# Fitting a helical minibinder to a MaoC domain dehydratase

A surface that mixes oily and charged groups poses two problems at once. A binder must cover the nonpolar side chains closely enough to exclude water, without stranding a charge or a hydrogen-bonding group in the process. The site considered here, on a MaoC domain protein dehydratase from Alphaproteobacteria, combined aromatic and aliphatic residues with several arginines. The effect of each replacement was inferred from predicted structures, so both structures and outcomes were computed rather than measured.

Target sequence: MAGREGPQEIGRFTFTQEEIARFAGAFDPQPFHVDAAAAAASPFGGLVASGWHTACVWMGLFVRANGAVDGLPADHPAVLSPVGVGFGMSDLKWLAPVRAGDTLTFFTEVLEARPSGSRPGWTIFHRRNSARREDGTEVLTFELKHMAPDGPL

Starting binder, 73 residues: SLEDLSDEELRKLAFLYMAQFARRIYGPEVLGGMSVEEFYESPTGSSLFLKMMLATWTREELIEEIEYLKARS

A model of the two together, with the target as the first chain:
């Protein structure tokens, strides 16, 4: 039974000024995410990462962390898509700014896991996900429902 | 070779392989019935989120993923 093991670390990421501006330039080009002078003049007092940048780093780390599939046929769903499909994200909160130079540690915690009634051999997961700065401050939280093949998760 | 591709070209290629495998596993509805190329160009949130996620990866991570998926094509 999942949900009693606590949060599991899935990886770390350092938000450099270059990475912050590059991501935001493409996807969330607000002045305080892309331009250090504009950011210094803003209520943030300096360059801050897009909240979407933090959520996307979480997803990338989650996908890469869950890739071990030895002993299965090459066409098995767990080999081809170990993390499965998402049904939705909820309760998304950006609780504190993420600044140039910050290193975040990213987590997932299974709150519930149950067999899929509609797709045998698959499990439906409900997860609470988060990220924290080195000082322990939580900066990102959200919940995720997804279905994945039985195996690596 | 993959080493000769730009970051943007690597991200697109990784996207196309990942979408192709998702379509194979889950059927065409996972891409809204679109081809992989149409999905890449579509305004859907799923397409955008996948592009955003891949933008957080290094060249080395992109190349590794492409090679992993290509070997399983």
């Amino acid at each position: 039974m999942a949900g009693r093991e606590g949060p599991q670390e899935i990886g770390r990421f350092t938000f450099t000024q270059e990475e912050i501006a590059r991501f935001a330039g493409a996807f969330d080009p607000q002045p305080f995410h892309v331009d250090a002078a504009a950011a210094a003049a803003s209520p943030f007092g300096g360059l801050v990462a897009s909240g979407w940048h933090t959520a996307c780093v979480w997803m990338g780390l989650f996908v890469r962390a869950n890739g071990a599939v030895d002993g299965l046929p090459a066409d098995h769903p767990a080999v081809l898509s170990p993390v499965g499909v998402g049904f939705g994200m909820s309760d998304l909160k950006w609780l504190a700014p993420v600044r140039a130079g910050d290193t975040l540690t990213f987590f997932t915690e299974v709150l519930e896991a149950r067999p899929s009634g509609s797709r045998p051999g698959w499990t439906i997961f409900h997860r609470r996900n988060s990220a924290r700065r080195e000082d322990g401050t939580e900066v990102l939280t959200f919940e995720l429902k997804h279905m994945a093949p039985d195996g690596p998760l | 070779s993959l080493e000769d591709l730009s970051d943007e070209e690597l991200r697109k290629l990784a996207f196309l392989y990942m979408a192709q495998f998702a379509r194979r596993i889950y059927g065409p509805e996972v891409l809204g019935g679109m081809s992989v190329e149409e999905f890449y160009e579509s305004p859907t949130g799923s397409s955008l989120f996948l592009k955003m996620m891949l933008a957080t990866w290094t060249r080395e991570e992109l190349i590794e993923e492409i090679e992993y998926l290509k070997a399983r094509s």

In the starting model, helix 3 of the binder lay across target F23, F27 and the helical stretch from C56 to G60. Helix 1 met the region around target L80 and W122, and helix 4 passed target R64. Each mutant was made from, and compared with, the best design so far, called the incumbent. Replacement positions always refer to the binder.

## The nonpolar faces of helices 1 and 3

The first mutant combined F to Y at position 21 with M to V at position 52. Binder F21 had rested on target L80, and M52 on F23, F27 and C56. The pair was predicted to be strongly deleterious, and no reliable binding arrangement emerged. A short, branched valine may have failed to span the methionine's pocket, although the added hydroxyl at position 21 could also have contributed.

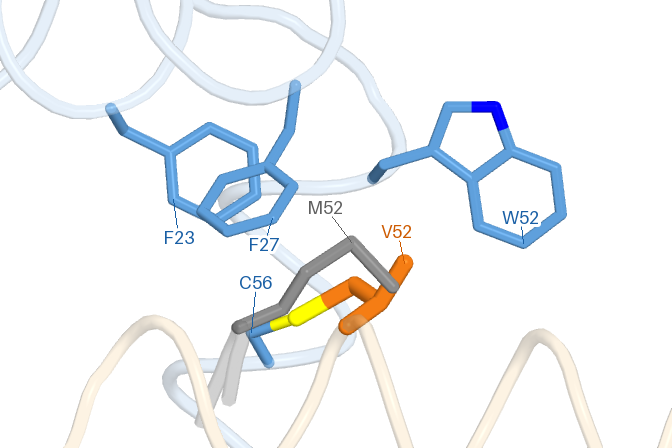
M to V at position 52 beside target F23, F27, W52 and C56, with the old side chain gray, the new one orange and target residues blue. Each close-up shows one of several predicted models, with close polar atoms joined by dashes; the text counts only contacts that most of the models share.

Two neighbors on helix 1 were changed next, I to V at position 25 and Y to F at position 26. I25 had touched target L80, S81 and W122, while Y26 had hydrogen-bonded to S81 and lain against G84, V85 and W122. This mutant was predicted to be beneficial and became the incumbent. V25 kept the isoleucine's partners and gained a backbone hydrogen bond to target R119. F26 gave up S81 but held the other contacts, and binder M53 now reached target V63. Slightly smaller nonpolar groups may have seated the helix better, though neither replacement was tested alone.

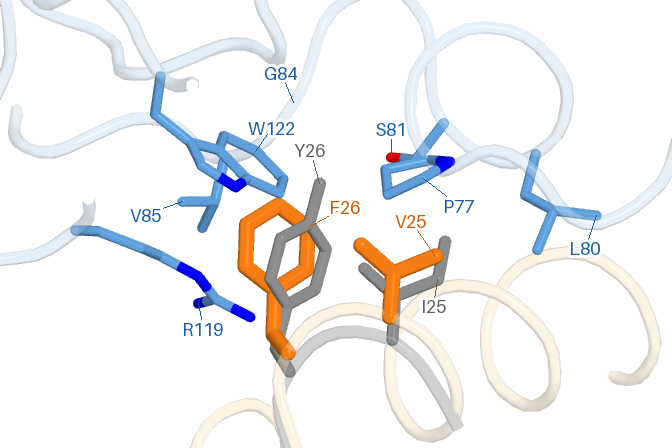
I to V at position 25 and Y to F at position 26, with target L80, S81, G84, V85, R119 and W122.

K to E at position 51 reversed the charge of a side chain that only grazed target F27. The prediction was strongly deleterious. The glutamate sat against F27, and binder M53 lost target V63. A carboxylate may be a poor neighbor for an aromatic ring, but these small contact changes did not explain so large a penalty.

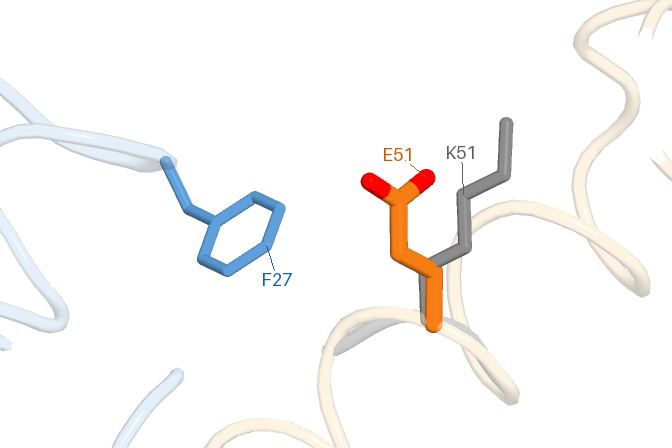
K to E at position 51, next to target F27.

Another mutant carried M to D at position 52 and M to H at position 53. The first methionine had covered target F23, F27 and C56, and the second M59, G60 and V63. Together the replacements were predicted to be strongly deleterious, leaving the binder without a dependable placement. Burying polar groups here would probably have cost them their water without supplying new partners.

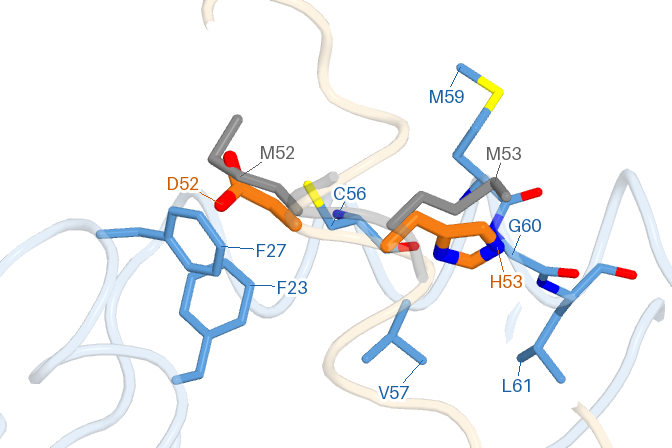
M to D at position 52 and M to H at position 53, overlaid on the incumbent's pose near target F23, F27, C56, M59 and G60.

F to L at position 21 was then paired with M to E at position 52, altering the contacts with target L80 and with the F23, F27 and C56 pocket. A strongly deleterious effect was predicted, and the docking was again uncertain. Glutamate approaches methionine in length but ends in a charge. Valine, aspartate and glutamate at position 52 together suggested a need for both reach and nonpolar character, although each had come with a second replacement.

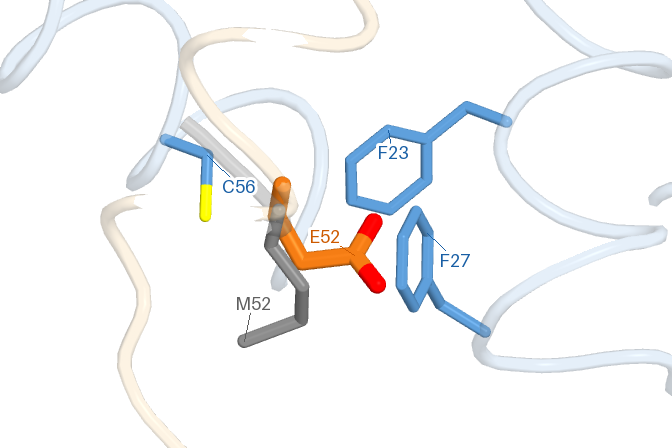
M to E at position 52, superimposed on the incumbent's pose with target F23, F27 and C56.

V to L at position 25 was tested with W to D at position 57. The valine had contacted target L80, S81, W122 and R119, and the tryptophan, in the loop after helix 3, had covered G60, V63 and R64. The combination was predicted to be highly deleterious and gave no trustworthy complex. Aspartate could have uncovered a nonpolar patch, or leucine could have crowded helix 1.

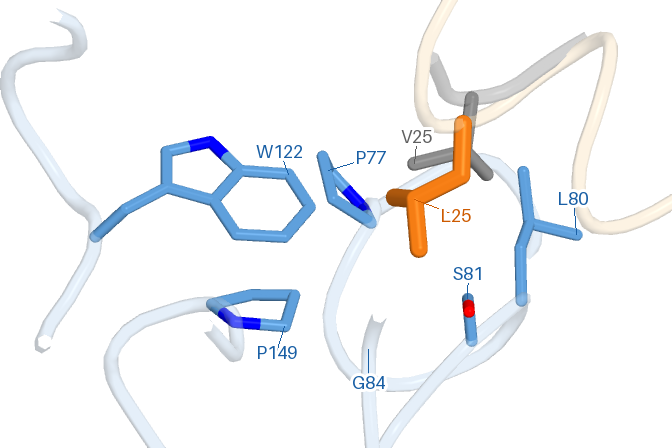
V to L at position 25, placed on the incumbent's pose among target L80, S81, G84 and W122.

## Helix 3 beside the target's W52

R to K at position 11 accompanied F to N at position 49. Binder R11 had no persistent partner, whereas F49 lay against target W52. This mutant was predicted to be strongly deleterious, and its position on the target was unresolved. Trading an aromatic ring for a small amide seemed the likelier cause, since the other replacement preserved charge and removed no steady contact.

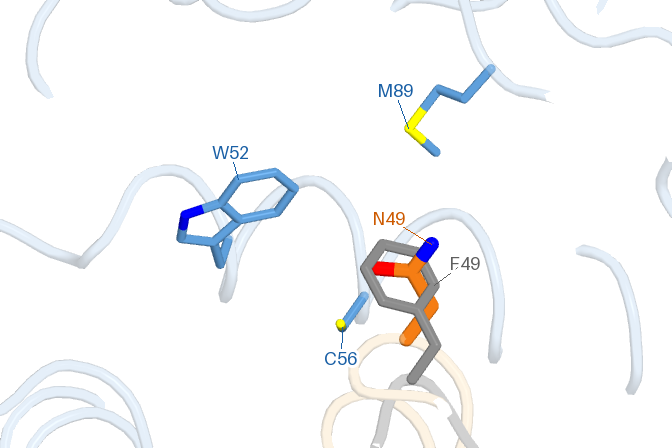
F to N at position 49, overlaid on the incumbent's pose near target W52, C56 and M89.

The same ring against target W52 was then changed alone, by F to M at position 49. The replacement was predicted to be beneficial and was carried forward. The new side chain settled on target M59. Methionine is nonpolar like phenylalanine but more flexible, and it probably adapted better to the available space.

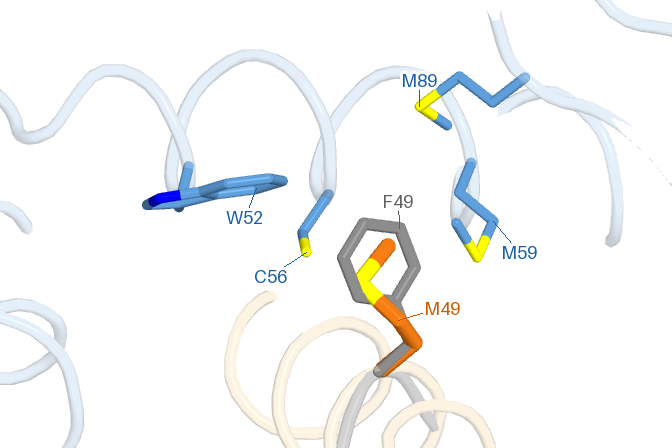
F to M at position 49, with target W52, C56, M59 and M89.

## Helix 4 and the supporting contacts

E to R at position 65 changed a helix 4 residue that had no regular contact with the target. The predicted effect was beneficial, and this mutant became the incumbent. The arginine merely brushed target V63, R64, V79 and L80, but the whole binder shifted. Binder V30, L50 and M52 gained contacts with target V83, P82 and W52, respectively. Meanwhile V25 left L80 and S81, and Y68 lost its hydrogen bond to the V79 backbone. The benefit plausibly came from this reseating, since a positive charge near target R64 offered no obvious attraction.

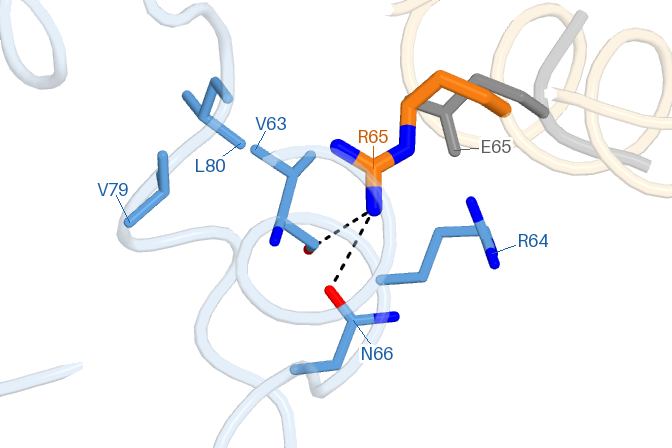
E to R at position 65, with target V63, R64, N66, V79 and L80.

F to L at position 39 was combined with E to M at position 61. F39, on helix 2, had touched target V83, and E61 had formed a salt bridge with R64. The mutant was predicted to be deleterious. L39 no longer held V83, and M61 lay against R64 without pairing its charge. Binder V30 also lost V83, and M49 lost a contact it had by then made with target W52. Either the missing ion pair or the thinner packing could have been responsible.

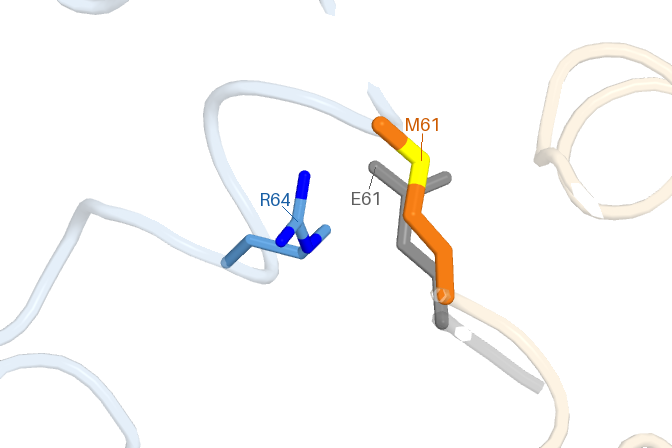
E to M at position 61, beside target R64.

T to S at position 56 removed one methyl group from a helix 3 residue nestled against target F23, C56 and V57. Its predicted effect was strongly deleterious. Serine only skimmed F13, C56 and V57, and the binder moved. Binder V25 regained target L80 and S81, and R65 hydrogen-bonded to the G67 backbone. However, the backbone bond from F26 to target R119 disappeared, as did the contacts of V30 with V83 and M49 with W52. The methyl group probably filled a small hollow that helped fix the binder's position.

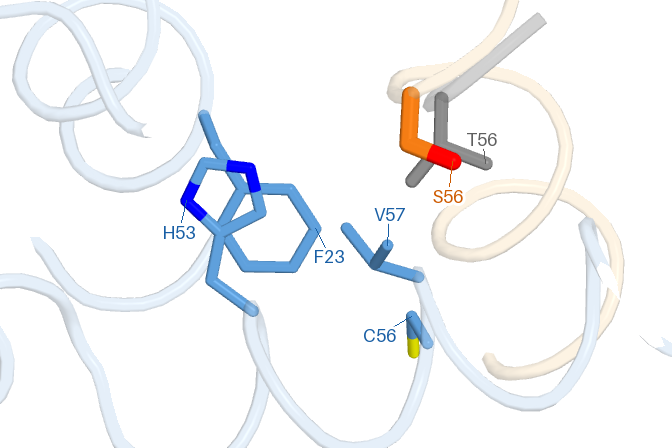
T to S at position 56, with target F23, H53, C56 and V57.

## Around the rim of the site

L to I at position 48 rearranged the branching of a side chain resting on target F27. It was predicted to be neutral, and the incumbent was retained. Isoleucine made no lasting contact, which suggested that this part of the cover over F27 was dispensable.

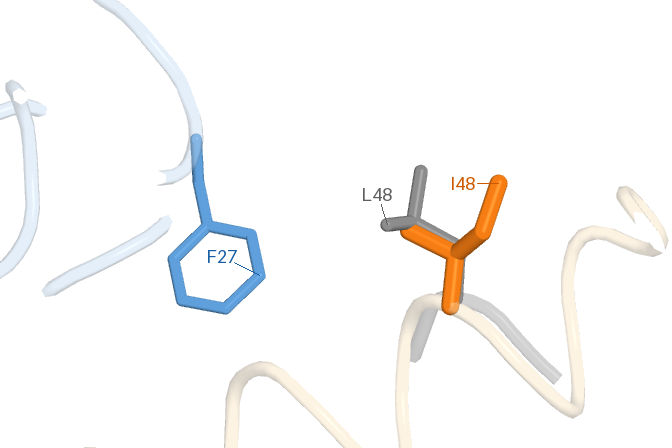
L to I at position 48, next to target F27.

G to T at position 45 and S to P at position 46 altered two residues early in helix 3, neither in steady contact with the target. The pair was also predicted to be neutral and was not kept. Neither new residue engaged the target. Proline is often tolerated in a helix's first turn, which may explain its acceptance here.

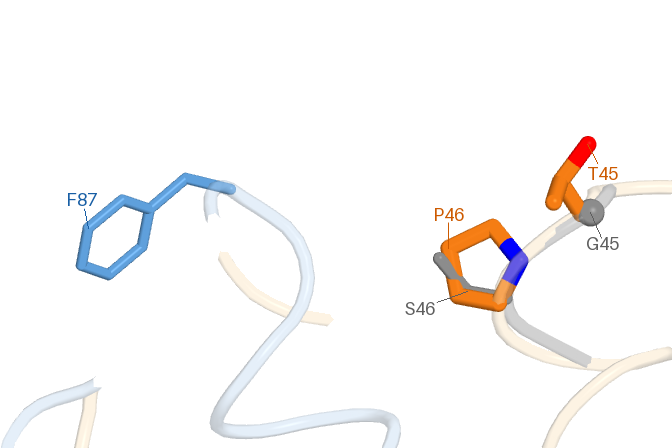
G to T at position 45 and S to P at position 46, near target F87.

F to Y at position 39 and E to L at position 61 revisited the contact with target V83 and the salt bridge to R64. This pairing was predicted to be strongly deleterious. Y39 scarcely reached V83, and L61 touched R64 with no charge to offer. Binder V30 gained target G84, but F26 and Y68 lost hydrogen bonds to R119 and the D75 backbone, respectively. Both mutants at these two positions had weakened the hold on V83 and removed the ion pair, so the causes remained entangled.

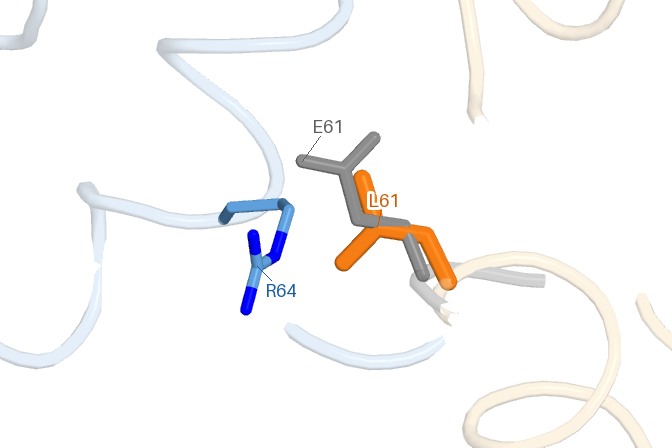
E to L at position 61, beside target R64.

W to F at position 57 shrank the aromatic group lying over target G60, V63 and R64. The outcome was predicted to be neutral, so tryptophan stayed. Phenylalanine kept G60 and R64 but not V63. Elsewhere, binder F21 lost target L80, while S46 gained V83 and Y68 gained N66 and a hydrogen bond to the H76 backbone. A smaller ring apparently gave enough cover.

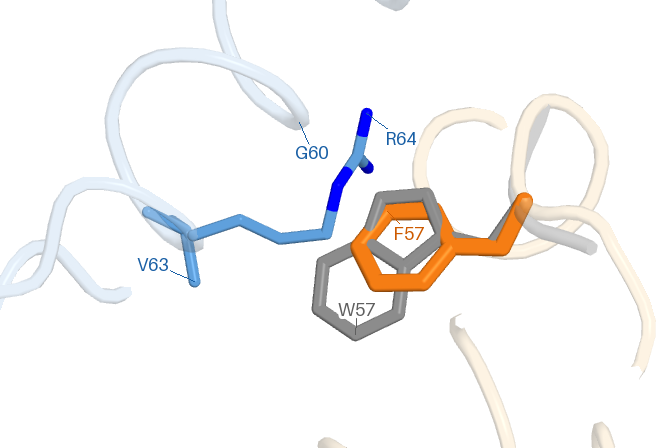
W to F at position 57, with target G60, V63 and R64.

S to Q at position 46 lengthened a side chain with no stable partner on the target. The replacement was predicted to be strongly deleterious, and no convincing pose was found. The contacts did not account for this. Since compact proline had been tolerated alongside T45, there may simply have been too little room for glutamine.

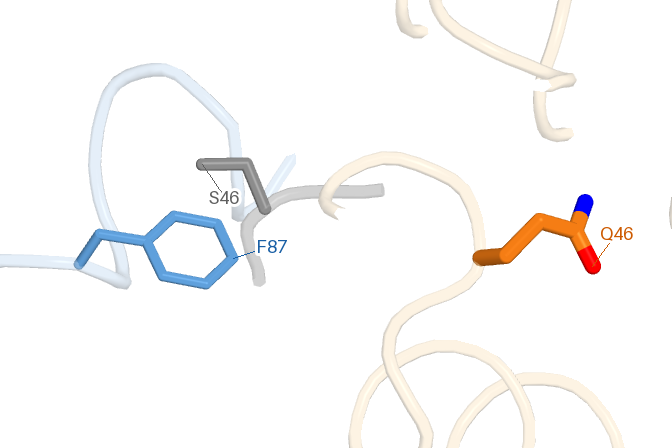
S to Q at position 46, superimposed on the incumbent's pose near target F87.

E to R at position 61 changed the salt-bridge partner of target R64, this time with no accompanying replacement. A strongly deleterious result was predicted, with no well-defined complex. An attractive pair had presumably become a repulsive one. This agreed with the methionine and leucine mutants, which had also lacked the acid.

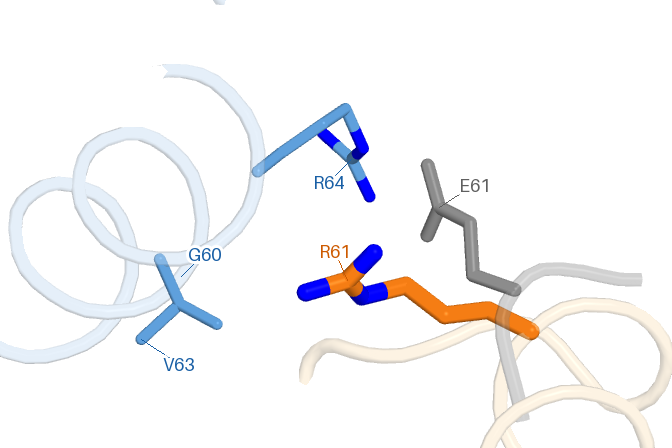
E to R at position 61, overlaid on the incumbent's pose with target G60, V63 and R64.

Y to D at position 68 replaced a helix 4 residue that hydrogen-bonded to the backbone of target D75. The change was predicted to be neutral and was not adopted. Aspartate made no consistent contact. The lost bond was probably worth little, as water can readily take over such a role at an exposed edge.

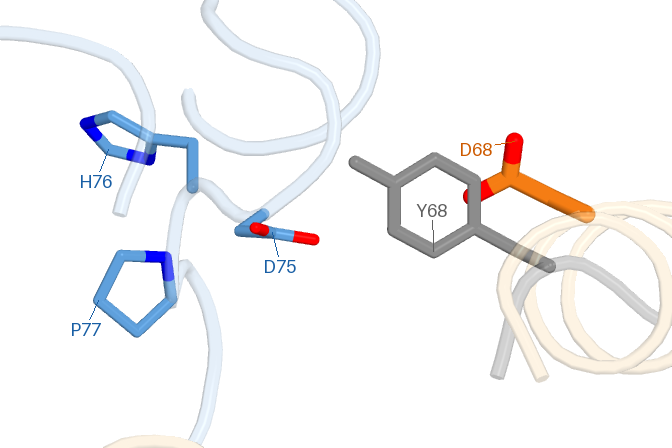
Y to D at position 68, with target D75, H76 and P77.

L to M at position 31 changed a loop residue that lightly touched target V83. A neutral effect was predicted, leaving the incumbent in place. Methionine made the same glancing contact, so the two nonpolar residues appeared interchangeable here.

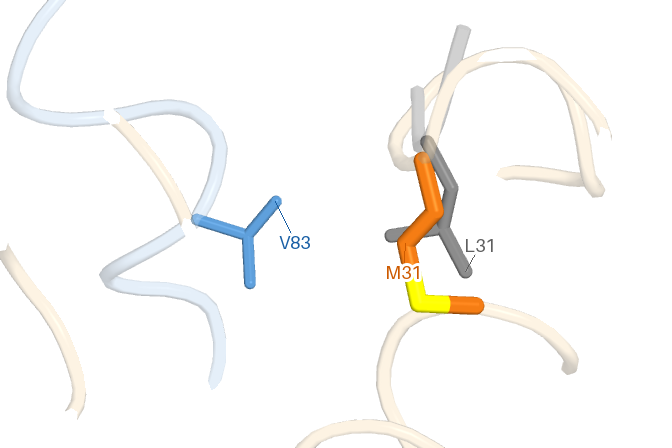
L to M at position 31, near target V83.

## What the target favored

The best design carried four replacements: I to V at position 25, Y to F at position 26, F to M at position 49 and E to R at position 65. Its interface was modelled with confidence, and it was predicted to be a large improvement on the start.

Final sequence: SLEDLSDEELRKLAFLYMAQFARRVFGPEVLGGMSVEEFYESPTGSSLMLKMMLATWTREELIERIEYLKARS

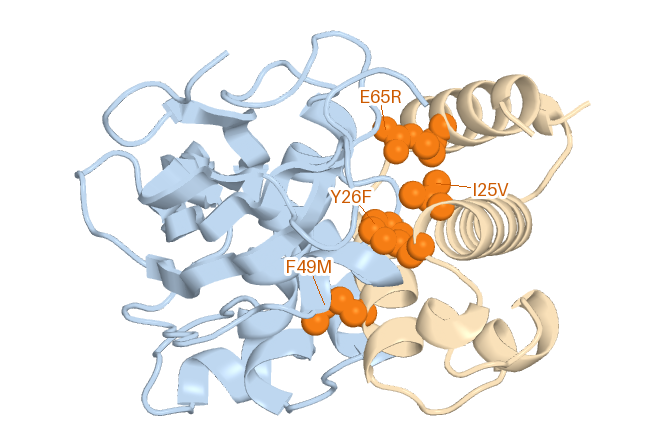
The final complex, with the target pale blue, the binder pale orange and the side chains that differ from the start shown as orange spheres.

The predictions favored a closely fitted nonpolar face on helix 3. Flexible methionines at binder positions 49, 52 and 53 covered target F23, F27, W52, C56 and M59, although the evidence for 52 and 53 came only from paired replacements. Position 56 needed threonine's methyl group, and position 57 accepted either aromatic residue tried. On helix 1, valine and phenylalanine at positions 25 and 26 were favored together against target W122, with backbone hydrogen bonds to R119.

Around this core, the predictions favored an acid at position 61 facing target R64, lysine over glutamate at 51, and arginine over glutamate at 65. Phenylalanines at 21 and 39 were best retained, on less direct evidence, while positions 31, 45, 48 and 68 tolerated the changes tried. The features to avoid were short or charged side chains in the methionine pockets, serine at 56, glutamine at 46, and a positive charge at 61.